Q: The target is the tryptophan synthase alpha chain from the Terrabacteria group.

Target sequence: MSGIKRIAQIFEKARNQQRAALILYYPAGYPDYATSLEVLKGLAQSGADLLEVGMPFSDPLADGPTIQHATQMALSQRMNTRHCLALVRELRQQGVETPVVLMGYLNPVMAYGMERFVRDARQTGADGIILPDFPPEESADFRALCDAYELALISLVSPATPPERARQIAETTRGFLYLISLTGVTGARESLPPELEAFVARTRAVARVPLAVGFGISTPQQARRVSQIADGVIIGSALIARTGEAANPVQAAVEFIQQMFTALGKEELPRFESL

Starting binder: MTKEEELKKLEELYEKYEKIYDELEEEYENTSDGSKAAELLGQLEYLFMFMAHFYKNTVIYPKKEIAR

Backbone model:
């Protein structure tokens, strides 16, 4: 089945259940390969609607300032692109059917080979790819490759994205549109800034796919508030924080997602332990 | 506001983000508290993704339009 169709199905399921989809980001290889695999599996088994799997960042951004991401090695533990694809394949071999979107950066994908990457990602069972540093004006050929292999190329917009450009991005994205905002990264805020709601509303006017919002959600209350204005809620940094401090990262991740689902107004979930 | 003035404001905003990133990274490198380190790591990862997107899609693109 097409990766685009698999992603669409999870948003339709969430909509039929009158809730936002819950999208969870986790870095491949954090703190090591085996642990990251078990965390991702635990998230899937606990009802995550979609998994974003972070691929290692290895080189400075093309055409950008040189930003050394000193923390990248702590996040990825010597992972390369091939290891990340192997991790997705292993998830599928263990029966994880949850849609998987790879999140990475352009230079490692170029180094792997653009068409080879798209082909191999689909063959291992990935459903989509996010490349935050690949603007639409430069990505037409890659977008055509993704469409041909049925890998969803998912695009992002921010509040600072000019309106003409946001319309263009909204027309070319596949699967969903990632609304990325900074307002939740450095503070513990429970209320949504008014500008976030306005941002979602104006993007809705031009989008033809579900909207998923990421802004550093860290509390169940924040997740609930975003779920009232968006089709999906994207959580990553708080999950990294919770698992990084835990003696049992998998259990910490499972407890985290259960709290988030409760906040989203999730209906009764199956329980094998009841009785 | 002209395209040049708008671009300058975006560049200044990006520089503000870079300063925030540098401050968080310095705090990460200097902390011995594992819980705080994990929190900072998550924040740095998200901020980097945001900055990469912002730079490539809102700073670089307008510069190319002005130069044309």
């Amino acid at each position: 089945m097409s990766g685009i169709k698999r992603i669409a199905q999870i948003f339709e399921k969430a909509r039929n259940q009158q809730r936002a989809a819950l999208i969870l980001y986790y870095p491949a290889g954090y703190p090591d390969y085996a642990t990251s695999l078990e965390v991702l599996k635990g998230l899937a088994q606990s009802g995550a609607d979609l998994l974003e799997v972070g691929m290692p960042f290895s080189d400075p951004l093309a055409d950008g300032p040189t930003i050394q991401h000193a923390t990248q090695m702590a996040l990825s533990q010597r992972m390369n692109t091939r290891h990340c694809l192997a991790l997705v394949r292993e998830l599928r071999q263990q029966g994880v059917e949850t849609p998987v979107v790879l999140m990475g950066y352009l230079n490692p994908v170029m180094a792997y080979g653009m068409e080879r990457f798209v082909r191999d990602a689909r063959q291992t069972g990935a459903d989509g790819i996010i490349l935050p540093d690949f603007p639409p004006e430069e990505s037409a050929d890659f977008r055509a490759l993704c469409d041909a292999y049925e890998l969803a190329l998912i695009s992002l917009v921010s509040p600072a994205t000019p309106p003409e450009r946001a319309r263009q991005i909204a027309e070319t994205t596949r699967g969903f549109l990632y609304l990325i905002s900074l307002t939740g990264v450095t503070g513990a805020r429970e209320s949504l800034p008014p500008e976030l709601e306005a941002f979602v509303a104006r993007t809705r006017a031009v989008a033809r796919v579900p909207l998923a919002v990421g802004f550093g959600i860290s509390t169940p209350q924040q997740a609930r508030r975003v779920s009232q204005i968006a089709d999906g809620v994207i959580i990553g940094s708080a999950l990294i924080a919770r698992t990084g401090e835990a003696a049992n990262p998998v259990q910490a991740a499972v407890e985290f997602i259960q709290q988030m689902f409760t906040a989203l107004g999730k209906e009764e979930l199956p329980r094998f332990e009841s009785l | 506001m002209t395209k040049e003035e708008e671009l300058k404001k975006l560049e200044e905003l990006y520089e503000k983000y870079e300063k925030i990133y540098d401050e968080l990274e310095e705090e990460y490198e200097n902390t011995s508290d594992g819980s705080k380190a994990a929190e900072l790591l998550g924040q740095l990862e998200y901020l980097f993704m945001f900055m990469a997107h912002f730079y490539k899609n809102t700073v670089i693109y307008p510069k190319k339009e002005i130069a044309r």

A: None of these binders has been made or tested, so every structure and binding effect is a prediction.

Q: What does F50I do in the binder's second helix?

A: Predicted affinity is essentially unchanged, so the starting design stays the reference. Like phenylalanine, isoleucine rests against the target's Ile180 and Leu182, suggesting that this hydrophobic patch does not require a ring.

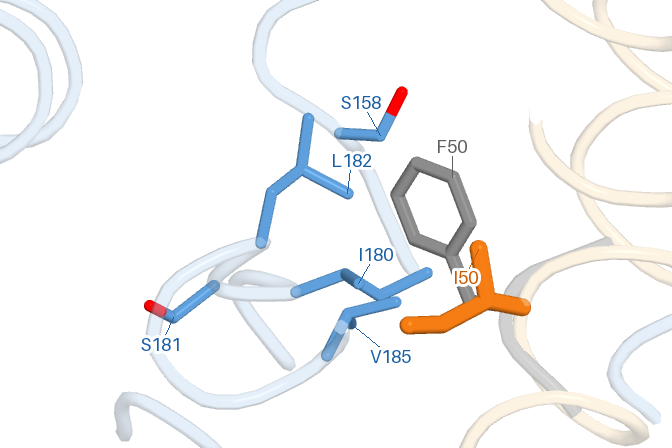
F50I beside target Ile180 and Leu182, with the old side chain gray, the new one orange and target residues blue. The close-ups each come from a single predicted structure, whose polar contacts are dashed; the text follows the consensus of the predictions, so the two can differ.

Q: What about F48H+M49K+I60V, in the same helix?

A: This mutant is a better predicted binder and becomes the reference. Lys49 keeps methionine's contacts with target Met103, Pro132, Tyr178 and Ile180, adding a salt bridge to target Glu52 and a hydrogen bond to Tyr178. His48 touches fewer residues than phenylalanine but hydrogen-bonds to target Tyr105, while Val60 makes no lasting contact. The new polar pairings plausibly help, though no replacement is isolated.

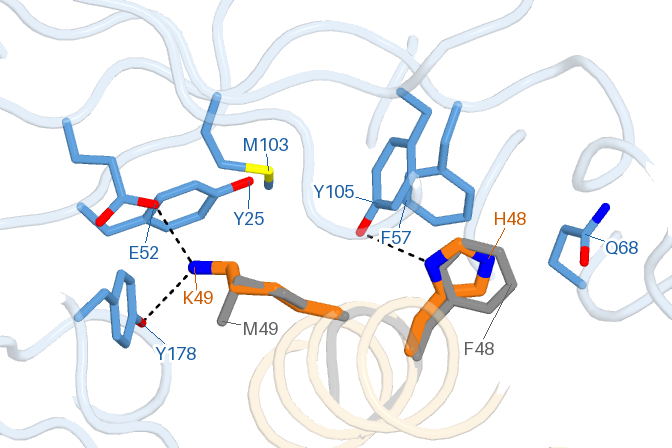
M49K and F48H with target Glu52, Phe57, Tyr105 and Tyr178.

Q: And G42H?

A: It is predicted to impair binding. Binder Gly42 only grazes target Ser237 and Ile240. Histidine contacts both, along with Tyr25 and Gly236, and hydrogen-bonds to Ser237's backbone. However, binder Ala38 loses target Ala241 and Gly244, so the added bulk may push this end of the helix away.

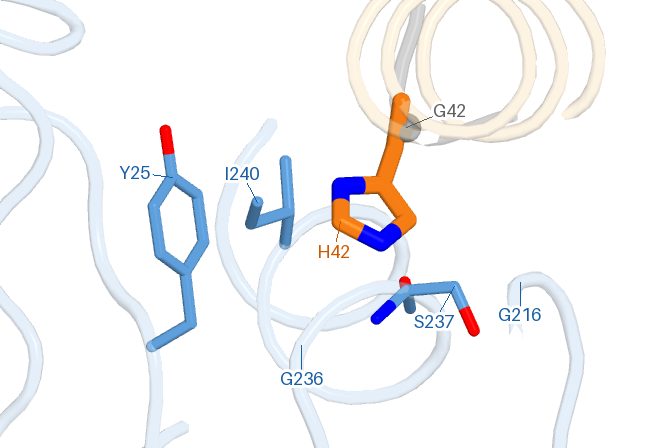
G42H near target Tyr25, Gly236, Ser237 and Ile240.

Q: What happens with Y46F?

A: Predicted binding holds about level, and the reference stays. The binder loses Tyr46's hydrogen bonds to the backbone of target Ser181, Gly214 and Phe215, but the ring still sits against Ile180, Leu182, Gly214 and Phe215. Filling this pocket seems to matter more than the hydroxyl.

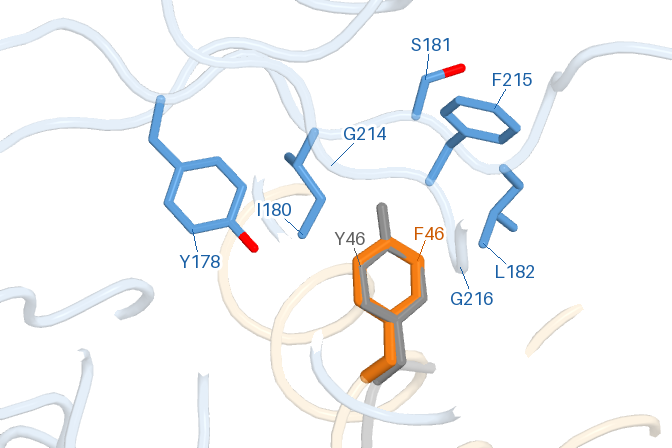
Y46F among target Ile180, Ser181, Leu182, Gly214 and Phe215.

Q: How does H53V compare?

A: It makes little difference to predicted affinity and is not kept. Valine preserves histidine's contacts with target Leu156, Val157 and Ile180 and adds Pro132. These nonpolar neighbors apparently accept either side chain.

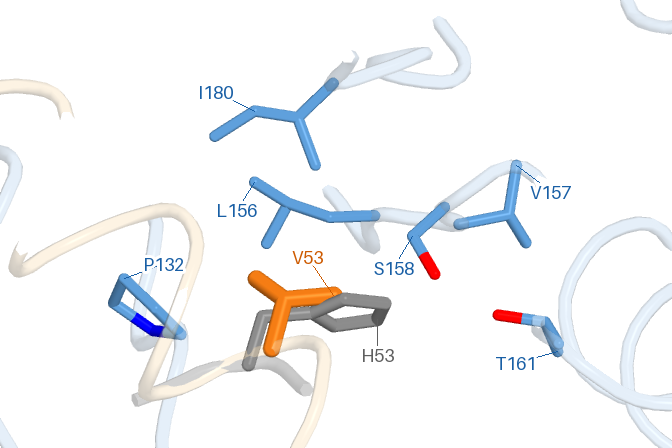
H53V with target Pro132, Leu156, Val157 and Ile180.

Q: What about Y17I, in the first helix?

A: Predicted affinity is far lower. Binder Tyr17 lies against target Leu182, and the shorter, branched isoleucine may fail to reach it. The mutant cannot be placed reliably on the target, so that explanation is tentative.

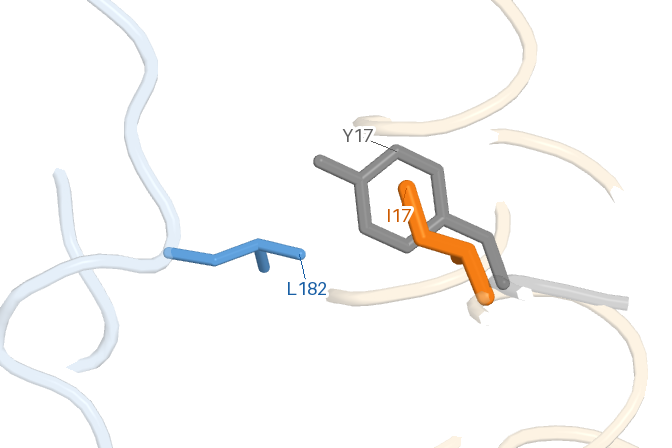
Y17I near target Leu182, with the mutant overlaid on the reference's pose.

Q: And L44Q+Y46S+Y55L?

A: Together they are expected to hurt binding. Gln44 gives up leucine's contact with target Thr71, and Leu55 trades target Pro65 for Leu61. Ser46 merely brushes the pocket that tyrosine filled and loses its hydrogen bonds. The vacated pocket is a likely cause, though any of the three could contribute.

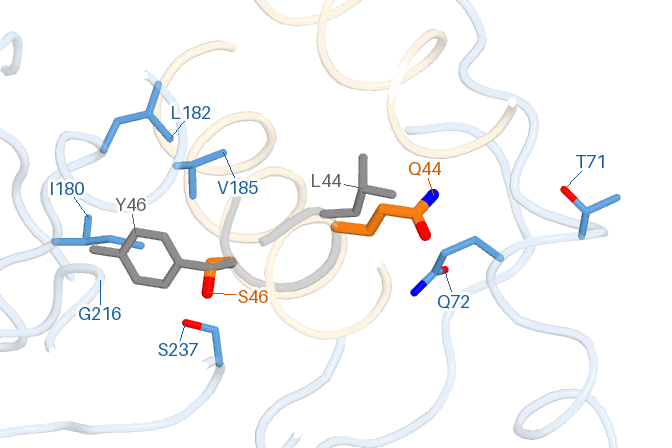
Y46S and L44Q with target Thr71, Ile180, Leu182 and Val185.

Q: How does A38M+Y46V+F50L fare?

A: It is a much poorer predicted binder. Met38 keeps alanine's contacts and adds target Glu245, while Leu50 still meets target Ile180 and Leu182. Val46 touches only target Val185, abandoning tyrosine's pocket. This again suggests that position 46 needs a large side chain, although the other replacements may share the cost.

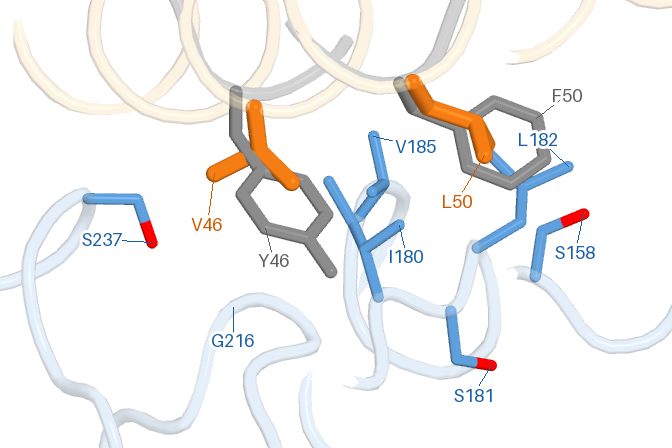
Y46V and F50L near target Ile180, Ser181, Leu182 and Val185.

Q: What does F54Y do?

A: It is predicted to improve binding, and this mutant becomes the reference. Either ring lies against Ala160 in a target loop, and the hydroxyl shows no new hydrogen bond. Elsewhere, binder Leu47 gains target Val185 and binder Phe50 gains Ser181, while other contacts disappear. The contacts do not clearly explain the gain.

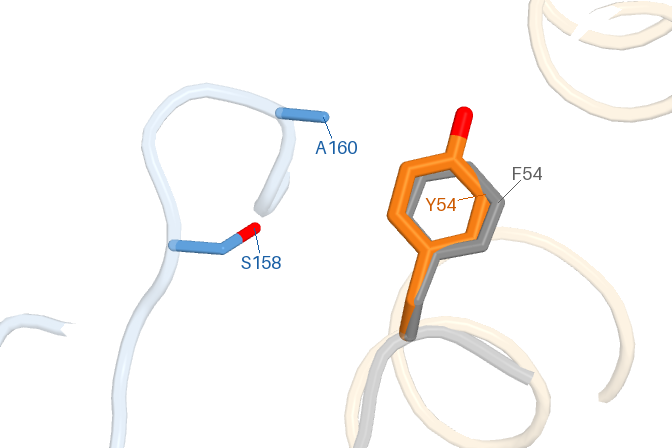
F54Y beside target Ser158 and Ala160.

Q: What about S35N+A38L+G42N?

A: Predicted affinity falls sharply, and no dependable bound arrangement emerges. In the reference, binder Ser35, Ala38 and Gly42 face the target stretch from Ser237 to Glu245, with Ala38 against Ala241 and Gly244. All three grow, so crowding is plausible, though it cannot be assigned to one position.

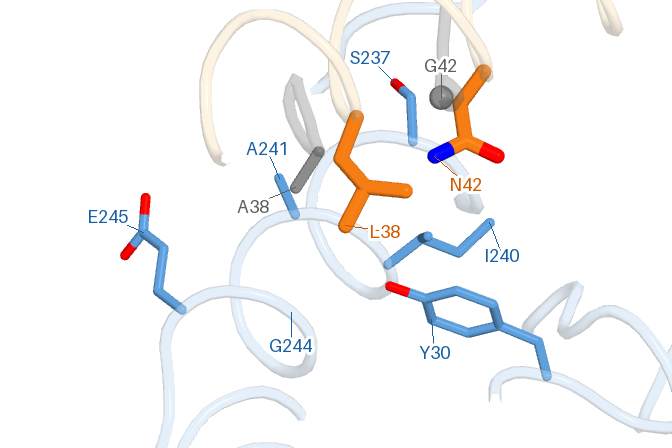
A38L and G42N near target Ser237, Ile240, Ala241 and Gly244.

Q: And Y55R?

A: This replacement is expected to hurt binding badly. Binder Tyr55 covers Gly64 in a target loop, whereas arginine finds no stable partner, even with target Asp63 nearby. A flat ring probably fits the exposed glycine backbone better than a flexible, charged chain does.

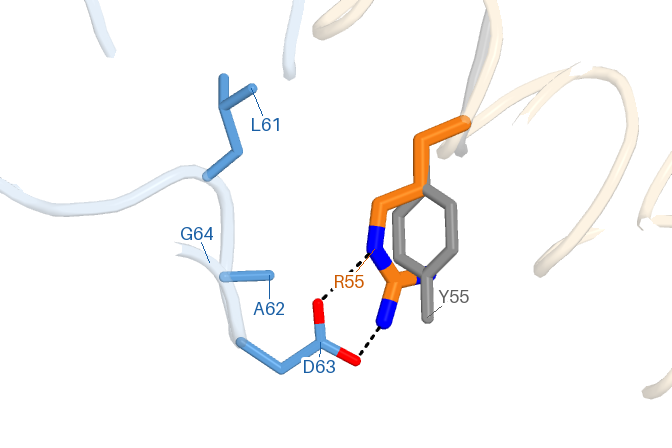
Y55R beside target Leu61, Ala62, Asp63 and Gly64.

Q: What comes of E6Y+L41F+H53V?

A: The mutant is a poorer predicted binder. Binder position 6 stays off the interface. Phe41 gains target Pro27 and Ile240 but loses leucine's contacts with Thr71 and Ala74. H53V was neutral earlier, but in this reference it removes hydrogen bonds to target Thr161 and the Ser158 backbone, so the phenylalanine need not be solely responsible.

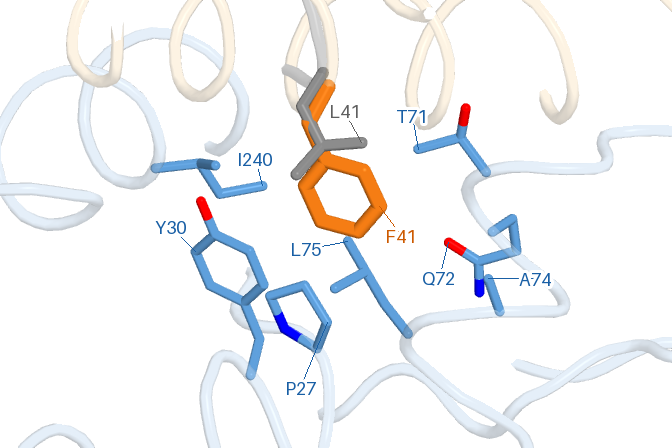
L41F among target Pro27, Tyr30, Thr71, Ala74, Leu75 and Ile240.

Q: How does F50V compare?

A: Predicted affinity is much lower. Valine still touches target Ile180 and Leu182 but loses Ser181, and binder Leu47 loses Leu182. Isoleucine was tolerated in the starting design, so valine may be just too small, though the different background could also matter.

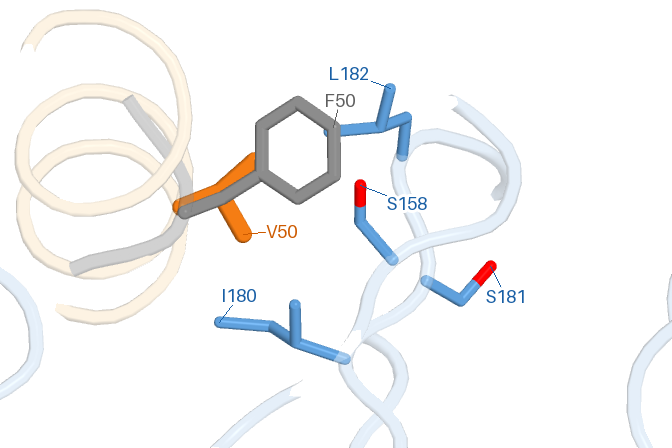
F50V with target Ile180, Ser181 and Leu182.

Q: What about Y46F+A52G+Y61D?

A: The combination is predicted to impair binding severely, leaving the binder's placement uncertain. Y46F alone was neutral earlier, which points toward the other two. Gly52 removes the methyl group that meets target Tyr105. Asp61 replaces a tyrosine that contacts target Pro135, Glu137 and Glu138 and hydrogen-bonds to Glu138, so it may be repelled by those glutamates.

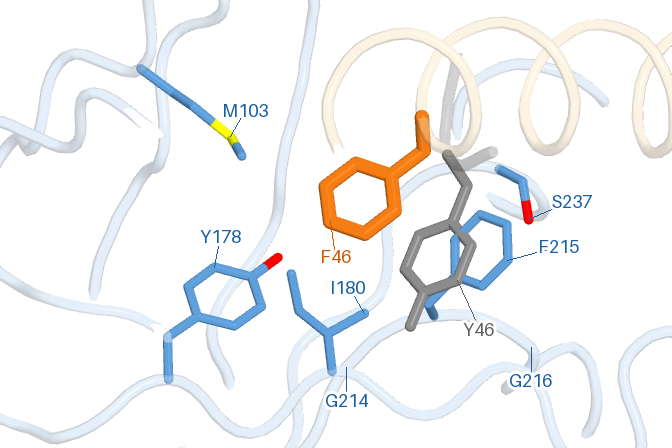
Y46F near target Ile180, Gly214 and Phe215.

Q: And A52G alone?

A: It lowers predicted affinity, though less than the triple mutant does. The contact with target Tyr105 disappears, and glycine only skims target Leu61, Pro132 and Asp133. Glycine may also loosen the binder's helix.

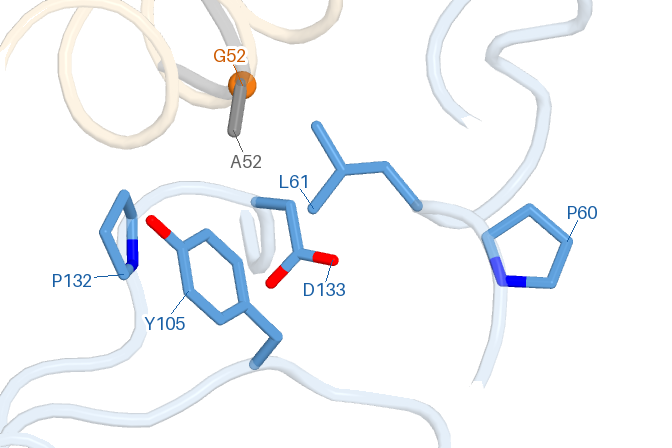
A52G near target Leu61, Tyr105, Pro132 and Asp133.

Q: Which design is best overall?

A: The one carrying F48H+M49K+F54Y+I60V, a better predicted binder than the starting design, with a confidently modelled interface.

Final binder: MTKEEELKKLEELYEKYEKIYDELEEEYENTSDGSKAAELLGQLEYLHKFMAHYYKNTVVYPKKEIAR

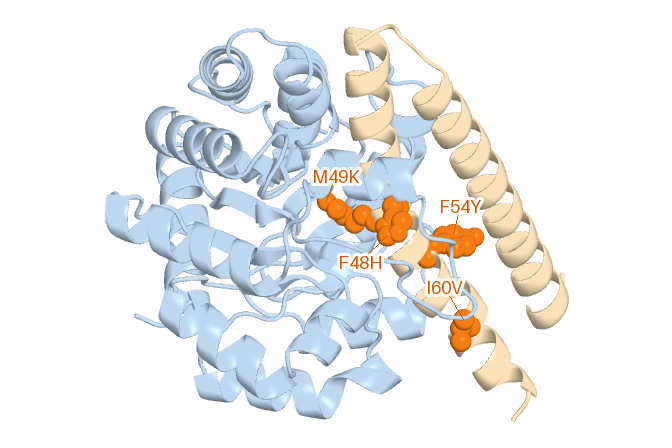
The final complex, with the target pale blue, the binder pale orange and side chains that differ from the start as orange spheres.

Q: What does this target want from a binder?

A: The predictions favor a second helix that fills the target's pocket around Ile180, Leu182 and Phe215, with an aromatic ring at binder position 46 and a sizable hydrophobic residue at 50. They favor Lys49 and His48, supported only as part of a combination, pairing with target Glu52 and Tyr105. Tyrosine suits binder positions 17, 54 and 55, against target Leu182, Ala160 and Gly64 respectively, and alanine suits 52. Position 53 has accepted histidine or valine.

They disfavor bulk at binder position 42, small residues at 46, valine at 50, isoleucine at 17, glycine at 52 and arginine at 55. Less certainly, since the evidence comes from combinations, they favor keeping binder Ala38 and Leu41 and avoiding a negative charge at 61, beside the target's Glu137 and Glu138.